# Substitutions in a nanobody against Enterococcus adenylate kinase

The target is adenylate kinase from Enterococcus, possibly just one domain of it: MRRNTKKAKFFIALVKKYQMSPFYSFEILKEIYLYKVTDREISGLLNALKNDELLETNQKRITRSGRVQYIWKLTEKGMIEYHRLMEL

The starting nanobody, numbered sequentially along its chain like the target, is: QVQLVESGGGLVQAGDSLRLSCAASGLNFSKYGLGWFRQAPGREREFVASIAPNGDNLYGTDSVKGRFAISRDNAKNTMYLQMNSLKPEDTAVYYCAAFTSLYKGNYLFYWGQGTQVTVSS

Here is the predicted structure of the unmutated complex.
Amino acid sequence: MRRNTKKAKFFIALVKKYQMSPFYSFEILKEIYLYKVTDREISGLLNALKNDELLETNQKRITRSGRVQYIWKLTEKGMIEYHRLMEL
Amino acid sequence: QVQLVESGGGLVQAGDSLRLSCAASGLNFSKYGLGWFRQAPGREREFVASIAPNGDNLYGTDSVKGRFAISRDNAKNTMYLQMNSLKPEDTAVYYCAAFTSLYKGNYLFYWGQGTQVTVSS
């Protein structure tokens, strides 16, 4: 991905927080200031990173209210891209 | 030709420490992302730790984080994995890797041959 874009900065912050551990998108909202994005941008950025194969979501959870929550995780390709971005 | 060689594996008891080393010939580690992976029999390869050229690091699971420490010594062209408070669950073949991105969506991996770590209770 291109360096110094909103997507790249979001991805770097995400990897620094969660590394290879799974996470839900709602956990990002608890510390949204760390990502320098609005709550409206989160879903779009996660899906863009999934389309780049840097993140994956293969599991979901259903809350007590019936809402579907997807579980996200960094891929091996995502780890490599993170390290490439950190070469600067 | 590129060659990565792990050393420092062996048989230890639970609670012991080990330090794994990975030495390279044919490439300059200072320009590569470096990592450790492990594979226990009948299991998929598992990411353990990685370190970027600038020193930033990643760890695979919370059980590894805090017990294991990855480091690099670019002057010696060597990477290390310090493993403390070893548990039987850490028993695996440990592989070192060097990697970089080549093109959009493509990447290059070099792998070592692996070193066995066995932790008895």

All structures and changes in binding here come from computation, and none has been checked by measurement.

## CDR2 and the target's C-terminal helix

The first mutant combines S30R in CDR1 with N54S in CDR2. Binder S30 has no stable contact, while N54 lies against target M86 and hydrogen-bonds to its backbone. The predicted verdict is a better binder, and this becomes the parent, the design on which further substitutions are made. S54 now hydrogen-bonds to target E87, using its own backbone as well, though binder S50 loses its packing against target H83. R30 finds no steady partner, so the small serine's fit beside E87 is the likelier cause, although the pair is never separated.

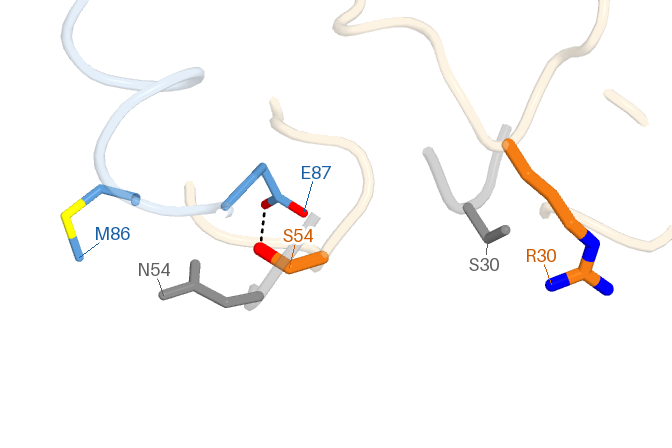
N54S and S30R with target M86 and E87, showing old side chains in gray, new ones in orange and target residues in blue. Only one of the repeated predictions is pictured each time, with dashes for its possible hydrogen bonds; the discussion ignores those that don't recur across predictions.

A52S and L58V both sit in CDR2. Binder A52 rests on target H83, and L58 reaches across target V15, Q19, M79, Y82 and H83. The pair is predicted to be a step back from the parent. The mutant cannot be placed reliably on the target, so there are no new contacts to read. A hydroxyl may be unwelcome where alanine sat, or valine may cover too little surface.

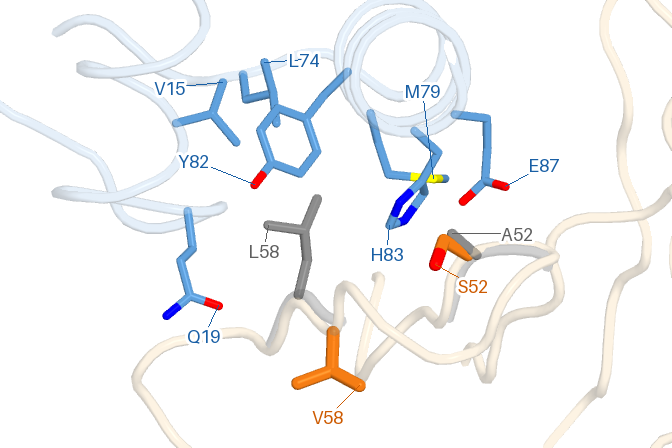
L58V and A52S, overlaid on the parent's pose, near target V15, Q19, M79, Y82 and H83.

Next come P53A and Y59I in CDR2, with F99W in CDR3. Binder P53 touches target E87, the backbone of Y59 hydrogen-bonds to target Q19, and F99 covers target M79, I80 and H83. Carrying all three, the nanobody is probably a weaker binder than the parent. Its docking is uncertain. Losing proline could loosen CDR2, and tryptophan could fit the helix less well, but these effects cannot be told apart.

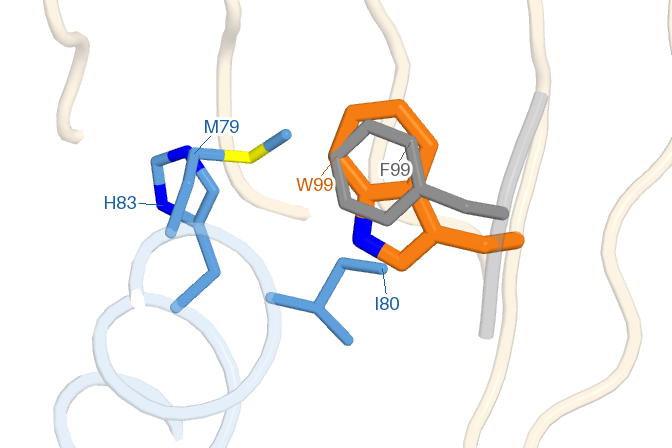
F99W beside target M79, I80 and H83.

L34M in CDR1 is paired with L58V. Binder L34 has no lasting target contact, whereas L58 spans the patch from target V15 and Q19 to M79, Y82 and H83. What this pair does, in the model, is reduce binding sharply. No dependable complex emerges. Position 34 usually points into a nanobody's core, so methionine might disturb the loops from beneath, but the shortened residue 58 is also a candidate.

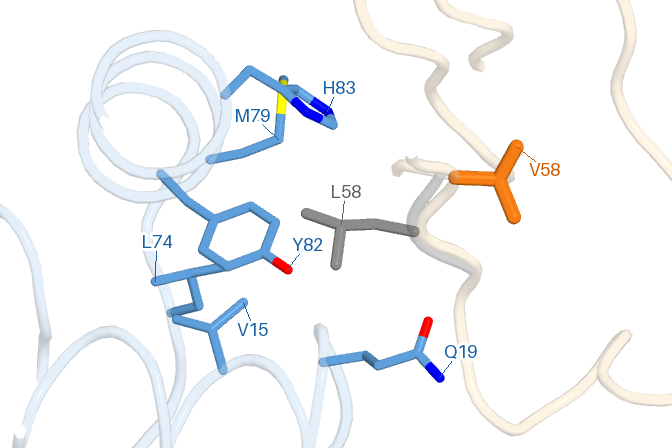
L58V, overlaid on the parent's pose, among target V15, Q19, L74, M79, Y82 and H83.

L58V now comes with D56P in CDR2 and S101L in CDR3. Binder D56 hydrogen-bonds to target Y82, S101 touches target R84, and L58 covers the same broad patch. This variant shows better predicted binding and becomes the parent. P56 lies against target M86, V58 keeps target M79 and Y82, L101 meets target H83 and E87, and binder K104 picks up target R84. Added nonpolar contact along the helix plausibly outweighs the lost hydrogen bond. No single substitution can take the credit, but valine at 58 is evidently acceptable in this company.

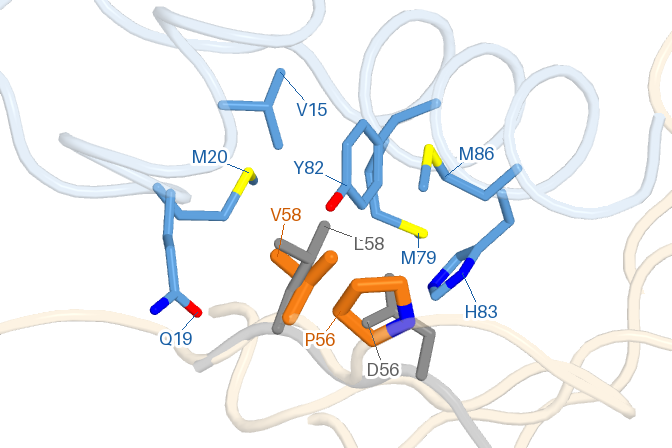
L58V and D56P with target V15, Q19, M20, M79, Y82, H83 and M86.

## Around target H83 and the Q19 loop

S50N and P53G both alter CDR2. Binder S50 nestles against target M79 and H83, hydrogen-bonding to the histidine, and P53 contacts target E87. Predicted affinity falls far below the parent's. The model settles on no trustworthy arrangement. Asparagine may be unable to reproduce serine's short hydrogen bond, and glycine would make the loop more flexible than proline does.

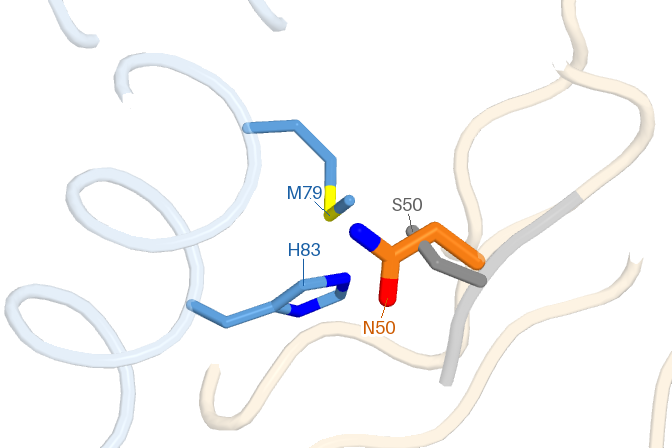
S50N, overlaid on the parent's pose, with target M79 and H83.

The next mutant has G55L in CDR2 and F99I in CDR3. Binder G55 only grazes target M86, while F99 lies across target M79, I80 and H83. The call here is probably a much worse binder, and its position on the target is unresolved. Glycine in a turn often adopts backbone angles that leucine resists, and isoleucine lacks phenylalanine's flat face. Either could matter.

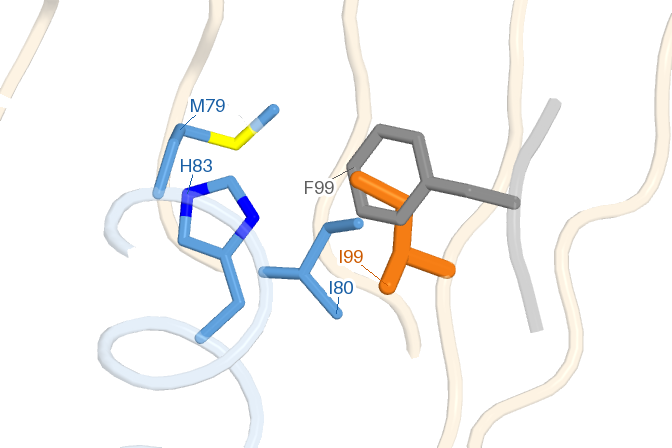
F99I against target M79, I80 and H83.

A52L, N57A and Y59E all fall in CDR2. Binder A52 sits on target H83, N57 brushes target Q19 and H83, and Y59 makes backbone hydrogen bonds to target Q19 and M20. Together they give a large predicted regression from the parent, with no credible docking. Leucine may crowd the histidine. Glutamate could in principle keep the backbone bonds, so any harm at 59 may be indirect.

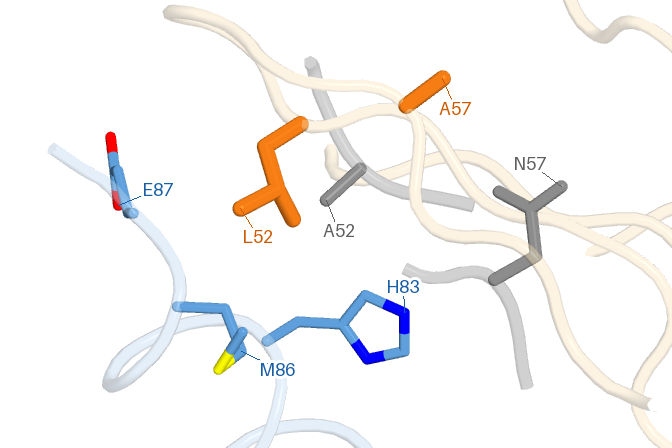
A52L and N57A near target H83, M86 and E87.

K31R in CDR1 goes with N57T in CDR2. Binder K31 has no regular partner on the target, and N57 makes only glancing contact with target Q19 and H83. With these two, the nanobody is probably a stronger binder, and it takes over as the parent. R31 remains unengaged, and T57 just skims target Q19, Y82 and H83. Nearby, binder A52 gains contact with target E87, and binder Y59 with target Q19. Threonine favors extended backbones and may settle this strand, though the substituted residues' own contacts explain little.

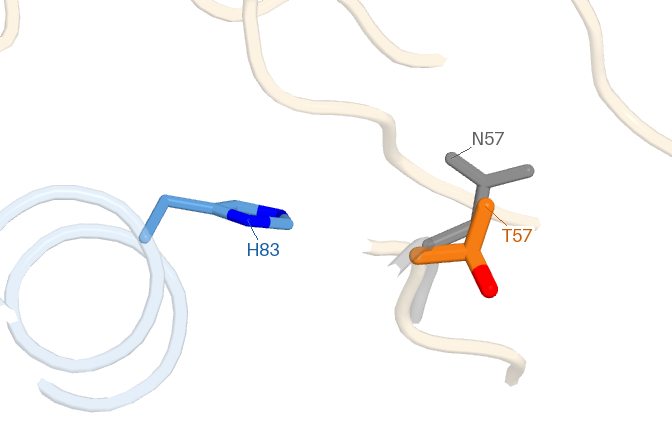
N57T next to target H83.

S50Y, T57D and Y59E are then made together. Binder S50 holds target M79 and H83, T57 lightly touches target Q19, Y82 and H83, and Y59 leans on target Q19 while its backbone bonds to Q19 and M20. The computed effect is to cut binding substantially, and the complex is too uncertain to interpret. Tyrosine is probably too bulky for serine's place, and the added acids may be unwelcome facing a target that carries E76 and E87.

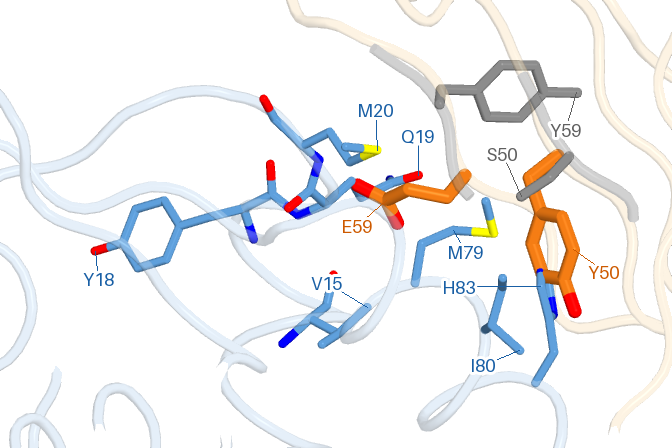
S50Y and Y59E, overlaid on the parent's pose, with target V15, Q19, M20, M79 and H83.

P53R is combined with V58I. Binder P53 abuts target E87, and V58 now contacts target Q19, M79, Y82 and H83. This variant shows far poorer predicted binding and no well-defined binding mode. Arginine might seem a natural partner for E87, but it removes proline's constraint on the loop. Since both leucine and valine have been accommodated at 58, position 53 is the more suspect, without proof.

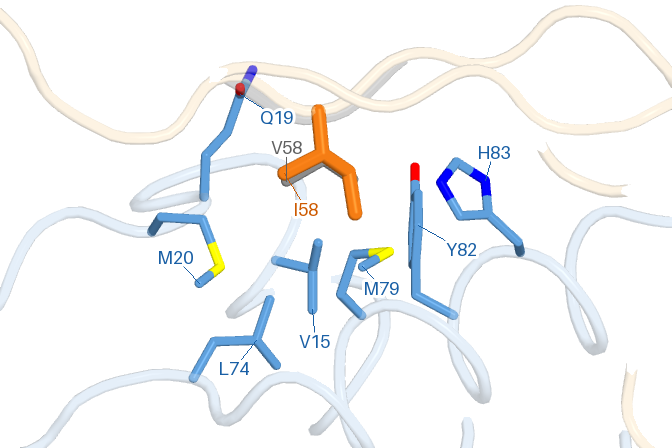
V58I among target V15, Q19, M20, M79, Y82 and H83.

## CDR3 and its neighbors on the helix face

F99W and L101H are both in CDR3. Binder F99 covers target M79, I80 and H83, and L101 also presses on H83. The expected affinity declines steeply from the parent's. W99 keeps target M79 and I80 but loses H83, and H101 turns to target R84. The contacts of binder A52 with target E87 and of binder Y59 with target Q19 also disappear. CDR3 seems to lose its hold on H83, with effects reaching into CDR2.

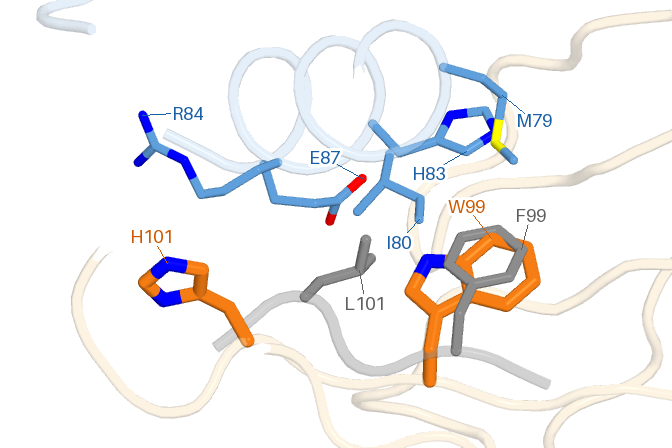
F99W and L101H with target M79, I80, H83, R84 and E87.

F99W is next paired with S54K. Binder S54 hydrogen-bonds to target E87, and F99 sits over target M79, I80 and H83. The result is probably a far worse binder, which the model cannot position with any assurance. Lysine's positive charge brings no evident rescue, perhaps because its long chain cannot mimic serine's close bond. Tryptophan at 99 has now accompanied a predicted loss with each set of partners, suggesting a poor fit.

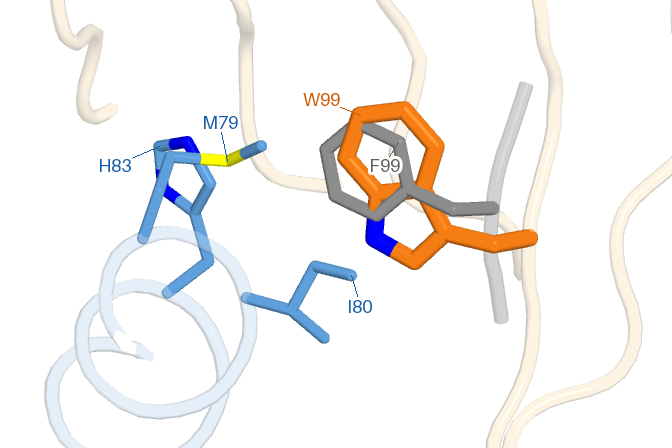
F99W over target M79, I80 and H83.

S50G, F99L and L101Y change binder residues that all touch target H83. S50 also hydrogen-bonds to it and contacts target M79, while F99 reaches target M79 and I80. The prediction is a major setback relative to the parent, with no reliable geometry. Removing the hydroxyl, removing the ring at 99 and enlarging residue 101 probably dismantles the enclosure around the histidine.

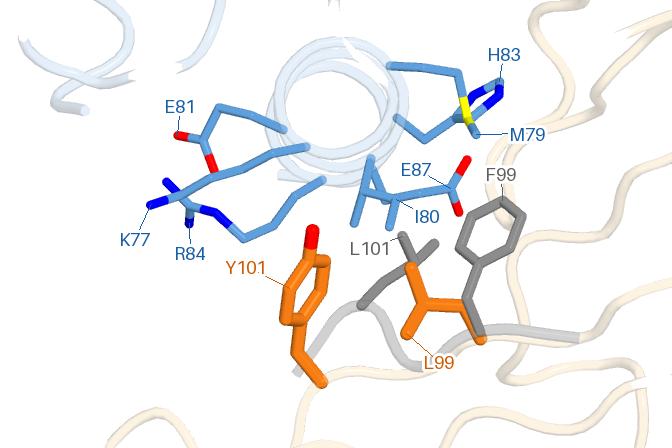
L101Y and F99L, overlaid on the parent's pose, with target M79, I80, H83, R84 and E87.

## From the Q19 loop to both ends of the helix

S50N is combined this time with Y59R. Binder S50 meets target M79 and H83, and Y59 lies along target Q19, bonding through its backbone to Q19 and M20. So modified, the nanobody is probably much weaker at binding than the parent, and its placement is doubtful. Asparagine may again misfit beside H83. Arginine fares no better than glutamate did at 59, hinting that the ring matters more than charge, though each came with other substitutions.

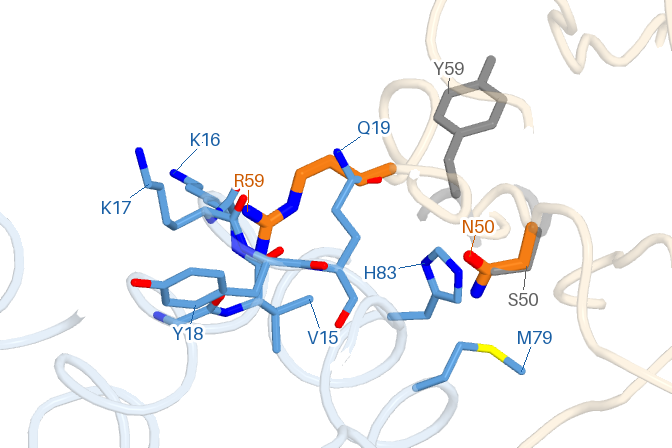
Y59R and S50N, overlaid on the parent's pose, near target V15, K16, Q19, M79 and H83.

G33I, P53W and Y103P touch one CDR each. Binder G33 and Y103 have no persistent target contacts, and P53 lies against target E87. Their modelled effect is to lower binding greatly. I33 reaches target I80 and H83, but binder F99 and L101 both lose H83, and binder Y59 loses its packing against target Q19. W53 scarcely meets target E87, and P103 has no steady contact. Isoleucine may wedge into space that CDR3 needs, although proline could also reshape that loop.

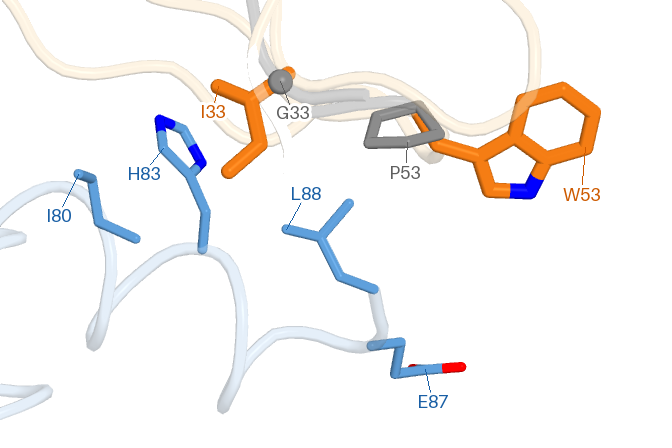
G33I and P53W with target I80, H83, E87 and L88.

S50R and P53L replace the binder serine that contacts target M79 and H83 and the proline beside target E87. The variant shows much poorer computed binding and yields no convincing complex. Arginine would put a long, charged chain into a snug site. Glycine, asparagine and tyrosine at 50 also accompanied losses, so serine's combination of small size and a hydroxyl may be what suits it.

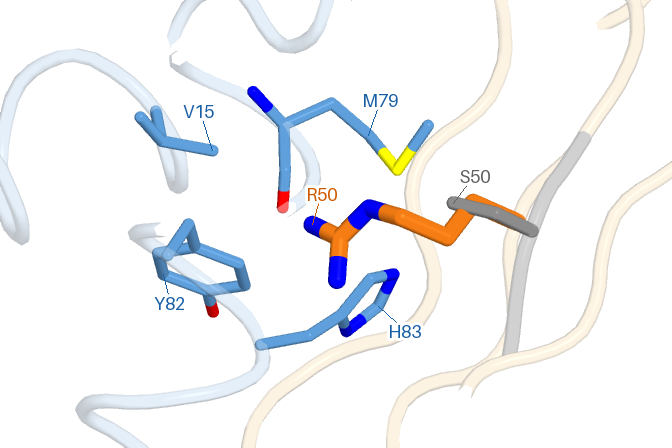
S50R, overlaid on the parent's pose, with target V15, M79, Y82 and H83.

S54H in CDR2 is paired with F109Y in CDR3. Binder S54 hydrogen-bonds to target E87, and F109 rests against target I80. Predicted affinity declines from the parent's. Yet H54 keeps the bonds to E87 and adds packing, while Y109 keeps I80 and gains a hydrogen bond to target E76. The contacts do not explain the loss, though burying polar groups can cost more than their new bonds repay.

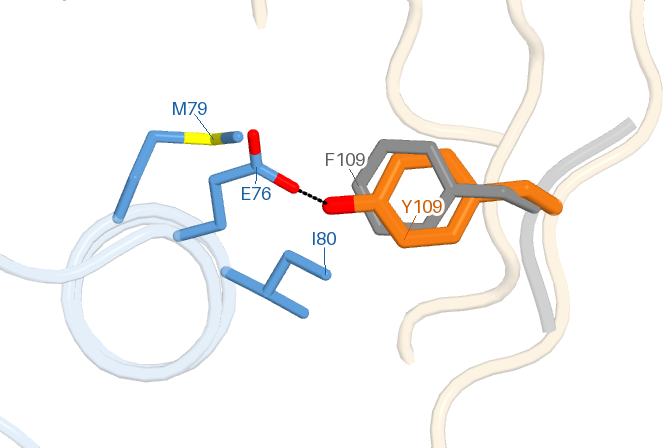
F109Y with target E76, M79 and I80.

## The complex as a whole

The best design is the parent established by K31R and N57T, which also carries S30R, N54S, D56P, L58V and S101L. It is predicted to bind far better than the starting nanobody, and its interface is modelled with confidence.

Its sequence is: QVQLVESGGGLVQAGDSLRLSCAASGLNFRRYGLGWFRQAPGREREFVASIAPSGPTVYGTDSVKGRFAISRDNAKNTMYLQMNSLKPEDTAVYYCAAFTLLYKGNYLFYWGQGTQVTVSS

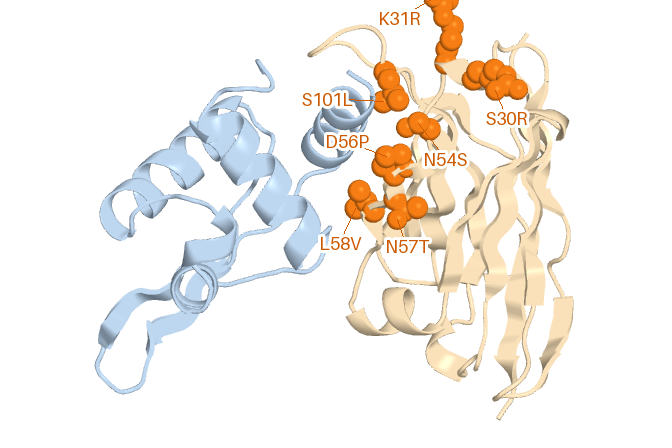
The whole final complex, with the target in pale blue, the binder in pale orange and side chains that differ from the start as orange spheres.

The predictions favor a binder that fits closely around target M79, I80 and H83. That means a small hydrogen-bonding serine at binder position 50, alanine at 52, phenylalanine at 99 and compact hydrophobic residues at 58 and 101, with binder Y107 and F109 covering target I80.

At one end of the helix, the favored arrangement has binder P53 and S54 engaging target E87 and binder P56 against target M86. At the other, framework R45 forms a salt bridge with target E76, which binder F37 also touches. Binder F47 contacts target M20 and M79, and binder Y59 holds the target's Q19–M20 loop through backbone bonds and packing. These framework residues were never varied.

The predictions disfavor replacing binder S50, P53, Y59 or F99, adding bulk at 33, 52 or 55, and introducing charge into CDR2. Because substitutions always came in groups, these are trends across mutants, not isolated effects. Extra contacts alone do not ensure a predicted gain, and the favored designs keep both CDR2 and CDR3 seated against target H83.